Designing a minibinder for an Austwickia GIY-YIG nuclease family protein

The target is a GIY-YIG nuclease family protein from Austwickia, with this sequence: MTGHVGEHPYRGFTPRAGIYSITCQRTGKTYVGCTDHLVGAMNGHRFKLANGMHPNRVMQADYDAYGDTAFDYSIHDEIAAEEYADTSIADLDALRDLWVDQLGLDEGRTY

Its site centers on a helix where Ala94, Leu95, Leu98 and Trp99 lie among the polar Asp91, Asp97, Asp101 and Gln102. Asp77, Ile79 and Glu83 sit nearby.

The binder starts as this helical, 83-residue design: MKNKKLKEQLKSKFKKYAKAGKFKKFYLLLKRFKKHFEKNADEDDPEDKALLKLMNKMMKELKKAIKEEKKEKKKKKKKKKKK

This is the structural model for those sequences.
């Protein structure tokens, strides 16, 4: 469910594998990621940006310029444990590529 | 065209997974993506309709390949049992 991270009772309060995005509202640029640990990945991005350590230099520069409140985090797809058992990180990456294209993100609008 | 890049990606990934013999994996990936695409598709947009048709055709072909793989495994089991 998009936008409801942590509101639903789930096992251990930790979202599963999935596809997420981080959008800077000031520049309109979006990072789309895939992961086997949604909460951990998004918190990792928050930590890196807050400490000036983010490997994506454009994203870090936008964070430095506009602050945390300009960044919107969204979950697009959350894969249940039973479905994930047959899914590799490479399969998640393939799904991520399709999501990038479906979201209409051209080269100038991605981090 | 509206979905040109997405169509190209689907065809490329289909070829890659099929070449690797990963028919079930791509079927499940495509089924999941199709469900998402349907939520956002415009039922009256011919470009979205065309992409849905492509995905359905791909899923049909993958189902056939999965079914053939199962038949081949059964034949090998039957051969081993008779020997």
């Amino acid at each position: 469910m998009t936008g409801h991270v942590g509101e639903h009772p789930y096992r251990g309060f930790t979202p599963r594998a999935g596809i997420y995005s981080i959008t800077c509202q000031r520049t309109g640029k979006t990072y789309v990621g895939c992961t086997d640990h949604l909460v951990g990945a998004m918190n990792g991005h928050r930590f890196k940006l807050a400490n000036g350590m983010h490997p994506n230099r454009v994203m870090q520069a936008d964070y430095d310029a506009y602050g945390d409140t300009a960044f919107d985090y969204s979950i697009h797809d959350e894969i249940a444990a039973e479905e994930y058992a047959d899914t590799s990180i490479a399969d998640l990456d393939a799904l991520r590529d399709l999501w990038v294209d479906q979201l209409g993100l051209d080269e100038g609008r991605t981090y | 065209m509206k979905n040109k890049k997405l169509k190209e990606q689907l065809k490329s990934k289909f070829k890659k997974y099929a070449k690797a013999g990963k028919f079930k994996k791509f079927y499940l990936l495509l089924k999941r993506f199709k469900k998402h695409f349907e939520k956002n598709a415009d039922e009256d947009d011919p470009e979205d309709k065309a992409l849905l048709k492509l995905m359905n055709k791909m899923m049909k072909e993958l189902k056939k390949a999965i079914k053939e793989e199962k038949k081949e495994k059964k034949k090998k089991k039957k051969k081993k049992k008779k020997k």

All structures are models, and every effect on binding is a computed estimate that no experiment has checked. Each step alters the baseline, meaning the best design so far. Residues mentioned with numbers of 76 and above are the target's, and the rest are the binder's.

What does L29F do in the binder's second helix? It is computed to be unfavorable. Leu29 rests against the target's Asp91 and Ala94, while the variant cannot be placed reliably. The ring may be too bulky for that space.

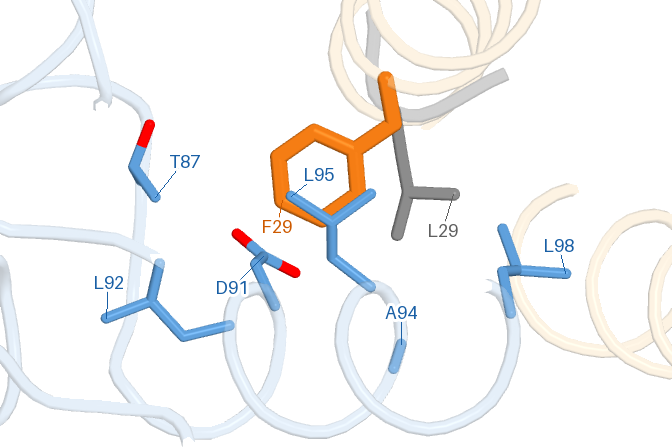
L29F near target Asp91, Ala94 and Leu95, with the old side chain gray, the new one orange and target residues blue. Only one of the repeated predictions is pictured each time, with dashes for its possible hydrogen bonds; the text counts only contacts that most of the models share.

How does H36W fare, further along that helix? The computed effect is unfavorable. His36 lies against the target's Trp99, and tryptophan leaves the binding arrangement uncertain, perhaps because its larger ring fits poorly there.

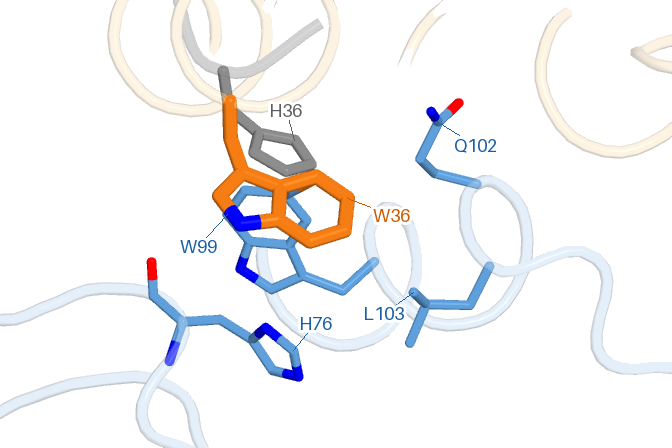
H36W with target His76, Trp99 and Gln102.

What about K25V, also in the second helix? This change is computed to be favorable and enters the baseline. Lys25 forms a salt bridge with the target's Asp91 and a hydrogen bond to the Asp86 backbone. Valine simply sits against Asp91, while binder Lys22 takes over the salt bridge. That division of labor may outweigh lost packing at Ala94 and Asp97.

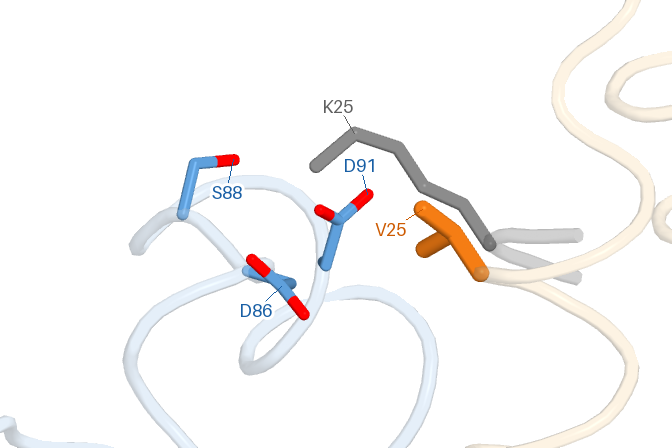
K25V with target Asp86, Ser88 and Asp91.

What follows from Q9T in the first helix? The computed result is strongly favorable, and the change is kept. Both side chains touch the target's Leu98, but threonine adds a hydrogen bond to Asp101, plausibly because its short side chain holds a hydroxyl in place. Elsewhere, binder Lys13 shifts its packing from Leu98 to Asp97, and His36 leaves Gln102 to hydrogen-bond with Asp77.

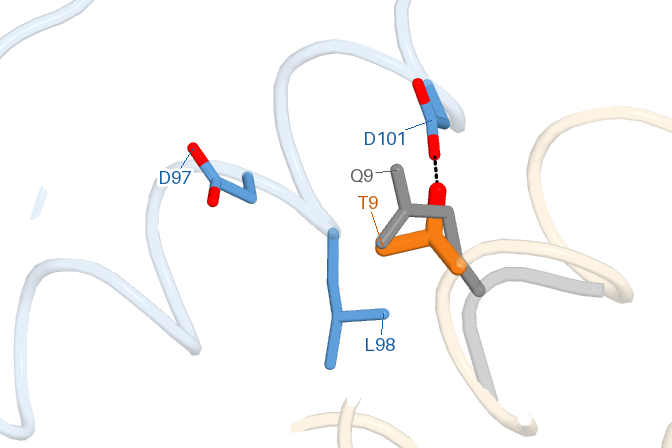
Q9T with target Asp97, Leu98 and Asp101.

How do Y17D in the first helix and F33L in the second work together? They are computed to be strongly unfavorable. Tyr17 contacts the target's Asp91 and Ala94, and Phe33 nestles among Leu95, Leu98, Trp99 and Gln102, but the variant has no dependable placement. Repulsion from Asp91, a less well filled hydrophobic patch, or both could be responsible.

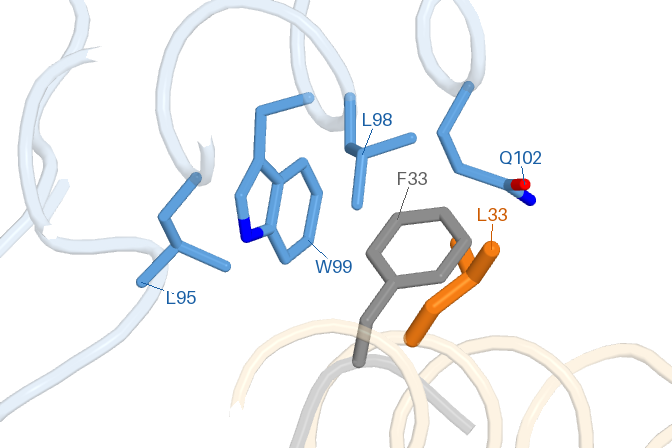
F33L with target Leu95, Leu98, Trp99 and Gln102.

Does K16A in the first helix matter? It comes out as unfavorable in the computation. Neither lysine nor alanine touches the target consistently. Binder His36 loses its hold on Asp77, but the contacts do not explain why.

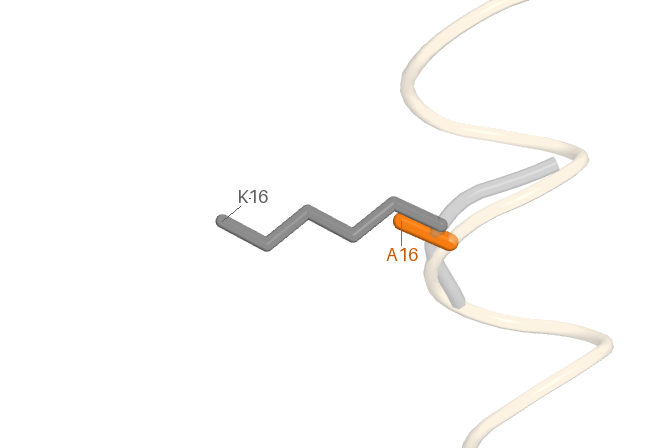
K16A, with no target residue close enough to be drawn.

What happens with L6Q, early in the first helix? A strongly unfavorable effect is computed. Leu6 lies against the target's Leu98 and Asp101, whereas the variant finds no convincing position. A polar amide is probably a poor partner for Leu98.

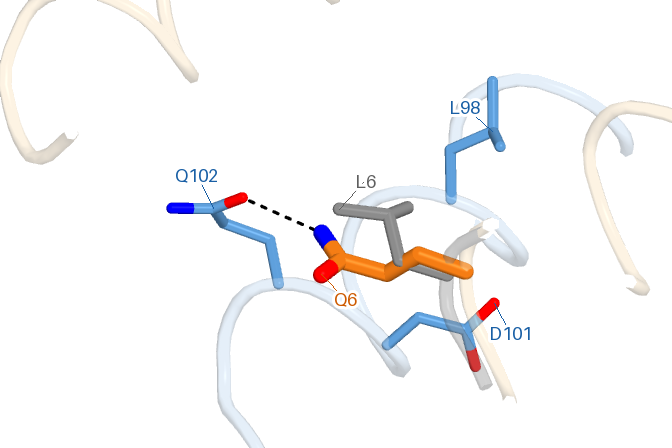
L6Q with target Leu98, Asp101 and Gln102.

And F37L in the second helix? It is computed to be about neutral, so the baseline keeps Phe37. Leucine meets the target's Gln102 more fully than the ring, which only grazes it, but the closer contact brings no evident gain.

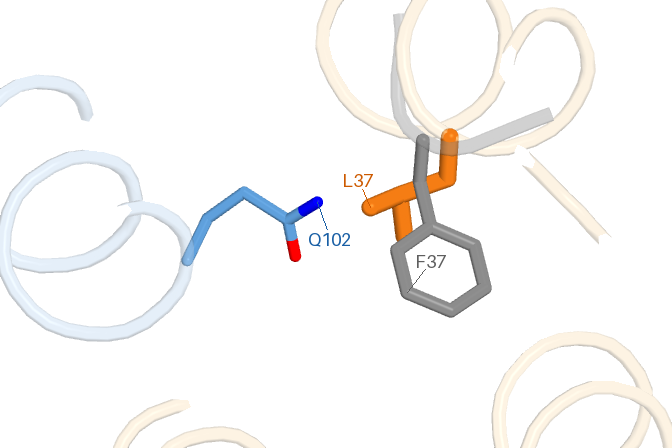
F37L with target Gln102.

What if K13T, F33E and F37L are combined across the first two helices? The set is computed to be strongly unfavorable, and its binding arrangement is unclear. It removes the lysine that pairs with the target's Asp97 and puts a charge where Phe33 meets hydrophobic side chains. Since F37L alone is neutral, the other two changes are the likelier causes.

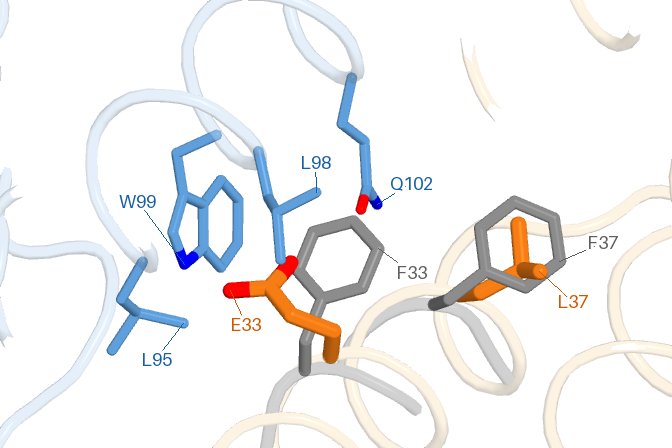
F33E and F37L laid onto the earlier design's pose, with target Leu95, Leu98, Trp99 and Gln102.

How does the second helix take F33Y? Its computed effect is strongly unfavorable. Tyrosine keeps phenylalanine's target partners and adds a hydrogen bond to Gln102, while binder Val25 loses touch with Asp91. Accommodating the hydroxyl may shift the helix or cost more than the bond repays.

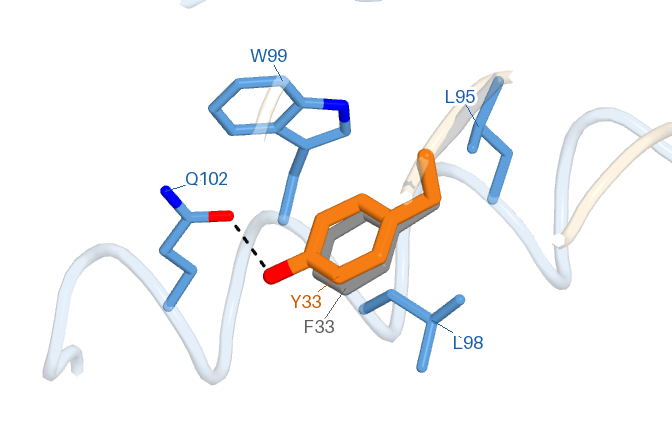
F33Y with target Leu95, Leu98, Trp99 and Gln102.

What do K5R and Y17F do in the first helix? Together they are computed to be favorable, and both join the baseline. Lys5 only touches the target's Asp101, whereas arginine adds a salt bridge. Phe17 gives up tyrosine's hydrogen bond to Asp91 but stays against Asp91 and Ala94, suggesting that the ring is the useful part. Binder Leu29 also gains Leu95, and His36 loses Asp77. Neither change can be credited alone.

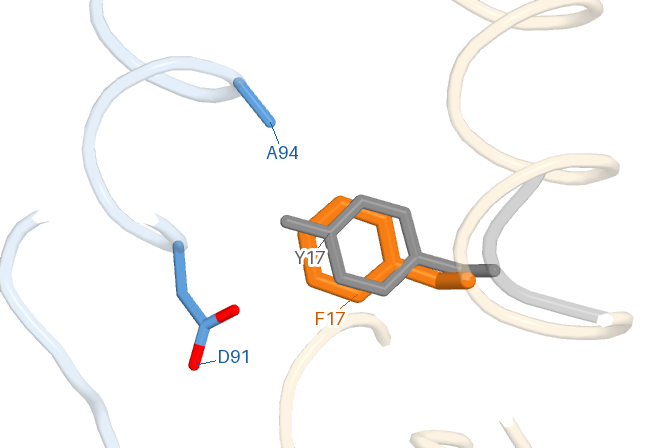
Y17F with target Asp91 and Ala94.

Where do R5Q and F17T in the first helix lead, along with N40D in the second? The outcome is computed to be strongly unfavorable. Gln5 touches the target's Asp101 without a salt bridge, and Thr17 loses the ring's contacts with Asp91 and Ala94. Position 40 only brushes Gln102 either way, so the first two losses seem more important.

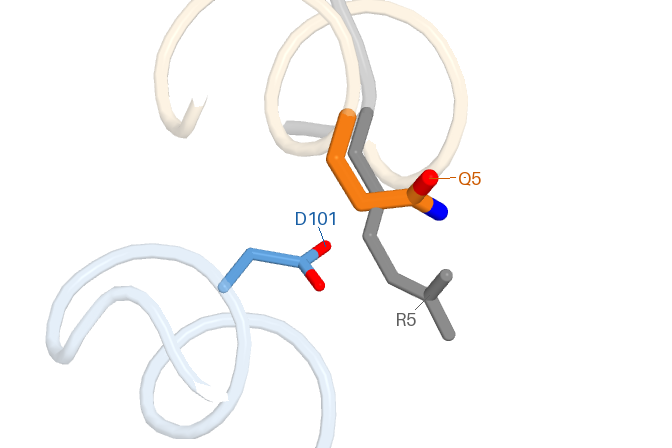
R5Q with target Asp101.

What does R5Y do by itself? It is computed to be unfavorable. Tyrosine hardly reaches the target's Asp101 and cannot replace the salt bridge, which supports a role for positive charge at this end of the first helix.

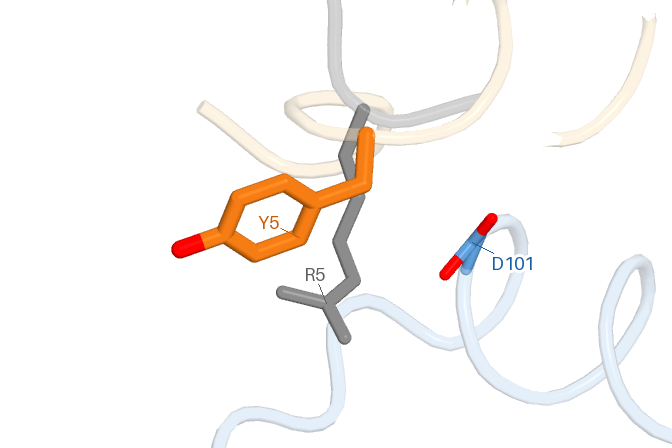
R5Y with target Asp101.

How do L29Q and R32L fare in the second helix? The pair is strongly unfavorable in the computation. Gln29 trades the target's Leu95 for Ala94 and a hydrogen bond to the Asp91 backbone. Leu32 keeps Ile79 and gains Leu95, but forfeits arginine's salt bridges with Asp77 and Glu83 and its hydrogen bond to the Glu78 backbone. Binder Phe17 also loses Asp91, while Lys24 pairs with Asp86. Leaving Asp77 and Glu83 without arginine is a plausible cost, though neither change is tested alone.

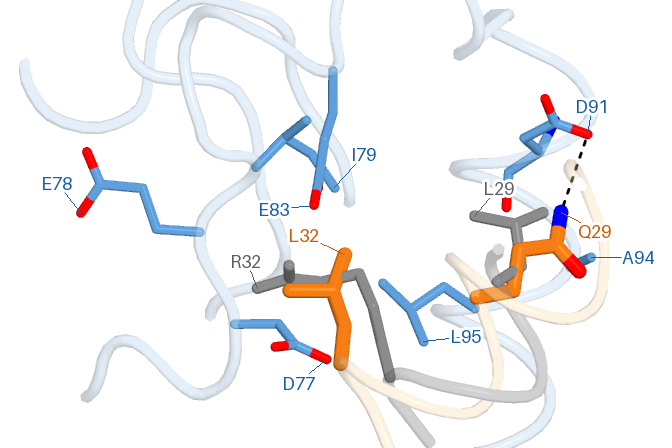
R32L and L29Q with target Asp77, Ile79, Glu83, Asp91 and Leu95.

What comes of S12E, V25M and K57F, one in each helix? They are computed to be roughly neutral and are not kept. Methionine extends beyond valine's contact with the target's Asp91 to Tyr84 and Thr87, with no net benefit for the set. Positions 12 and 57 make no lasting target contact before or after.

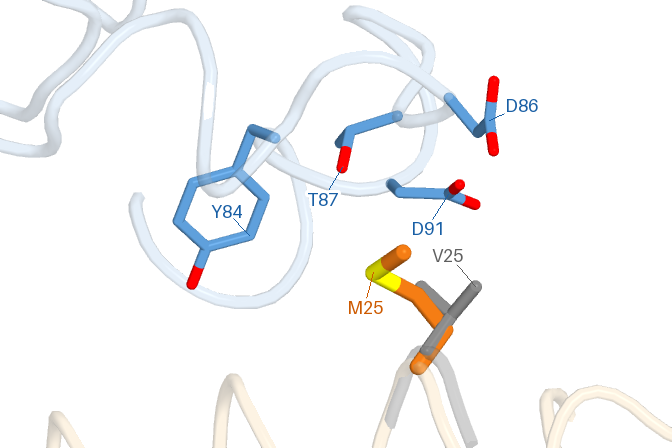
V25M with target Tyr84, Asp86, Thr87 and Asp91.

What about L10F with K13L in the first helix? This step is computed to be strongly unfavorable. Leu10 touches the target's Leu98 and Lys13 pairs with Asp97, but the variant cannot be positioned with confidence. Crowding at Leu98 and the missing charge are both possible reasons.

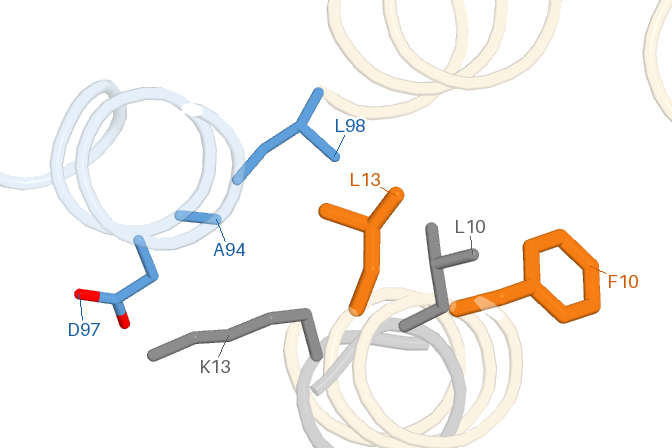
K13L and L10F with target Ala94, Asp97 and Leu98.

How does N40E in the second helix combine with L51T and E68A in the third? The computed effect is favorable, and all three are kept. Glu40, like asparagine, only skims the target's Gln102, and the other two positions have no consistent target contact before or after. The contacts leave this gain unexplained.

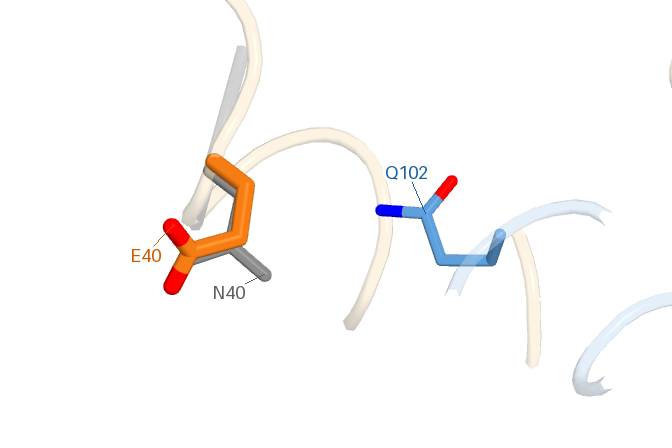
N40E with target Gln102.

The best design overall carries K5R, Q9T, Y17F, K25V, N40E, L51T and E68A. It is computed to be far more favorable than the start, with a confidently predicted interface. Its sequence is: MKNKRLKETLKSKFKKFAKAGKFKVFYLLLKRFKKHFEKEADEDDPEDKATLKLMNKMMKELKKAIKAEKKEKKKKKKKKKKK

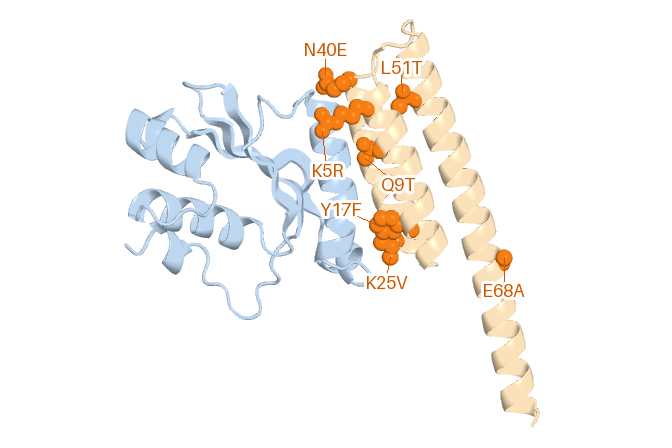
The whole final complex, with the target pale blue, the binder pale orange and side chains that differ from the start as orange spheres.

What, then, does this target want from a binder? The predictions favor two helices that cover its hydrophobic patch and meet the surrounding acids with positive charges. At the center, they favor phenylalanine at binder position 33, leucines at 6 and 10 against the target's Leu98, and leucine at 29 against Leu95. Binder Phe17 and Val25 extend the nonpolar surface toward Asp91.

Around the rim, the favored design pairs binder Arg5 with Asp101, Lys13 with Asp97, Lys22 with Asp91, and Arg32 with Asp77 and Glu83. Thr9, the clearest single gain, offers Asp101 a short hydrogen-bonding side chain. Support for positions 10, 13, 17 and 32 comes from combined changes, and for 22 from its contact alone.

The predictions argue against larger rings at 29 and 36, glutamine at 6, even an added hydroxyl at 33, and removing the positive charges that face Asp97, Asp101, Asp77 and Glu83. An extra contact or hydrogen bond does not by itself improve predicted binding.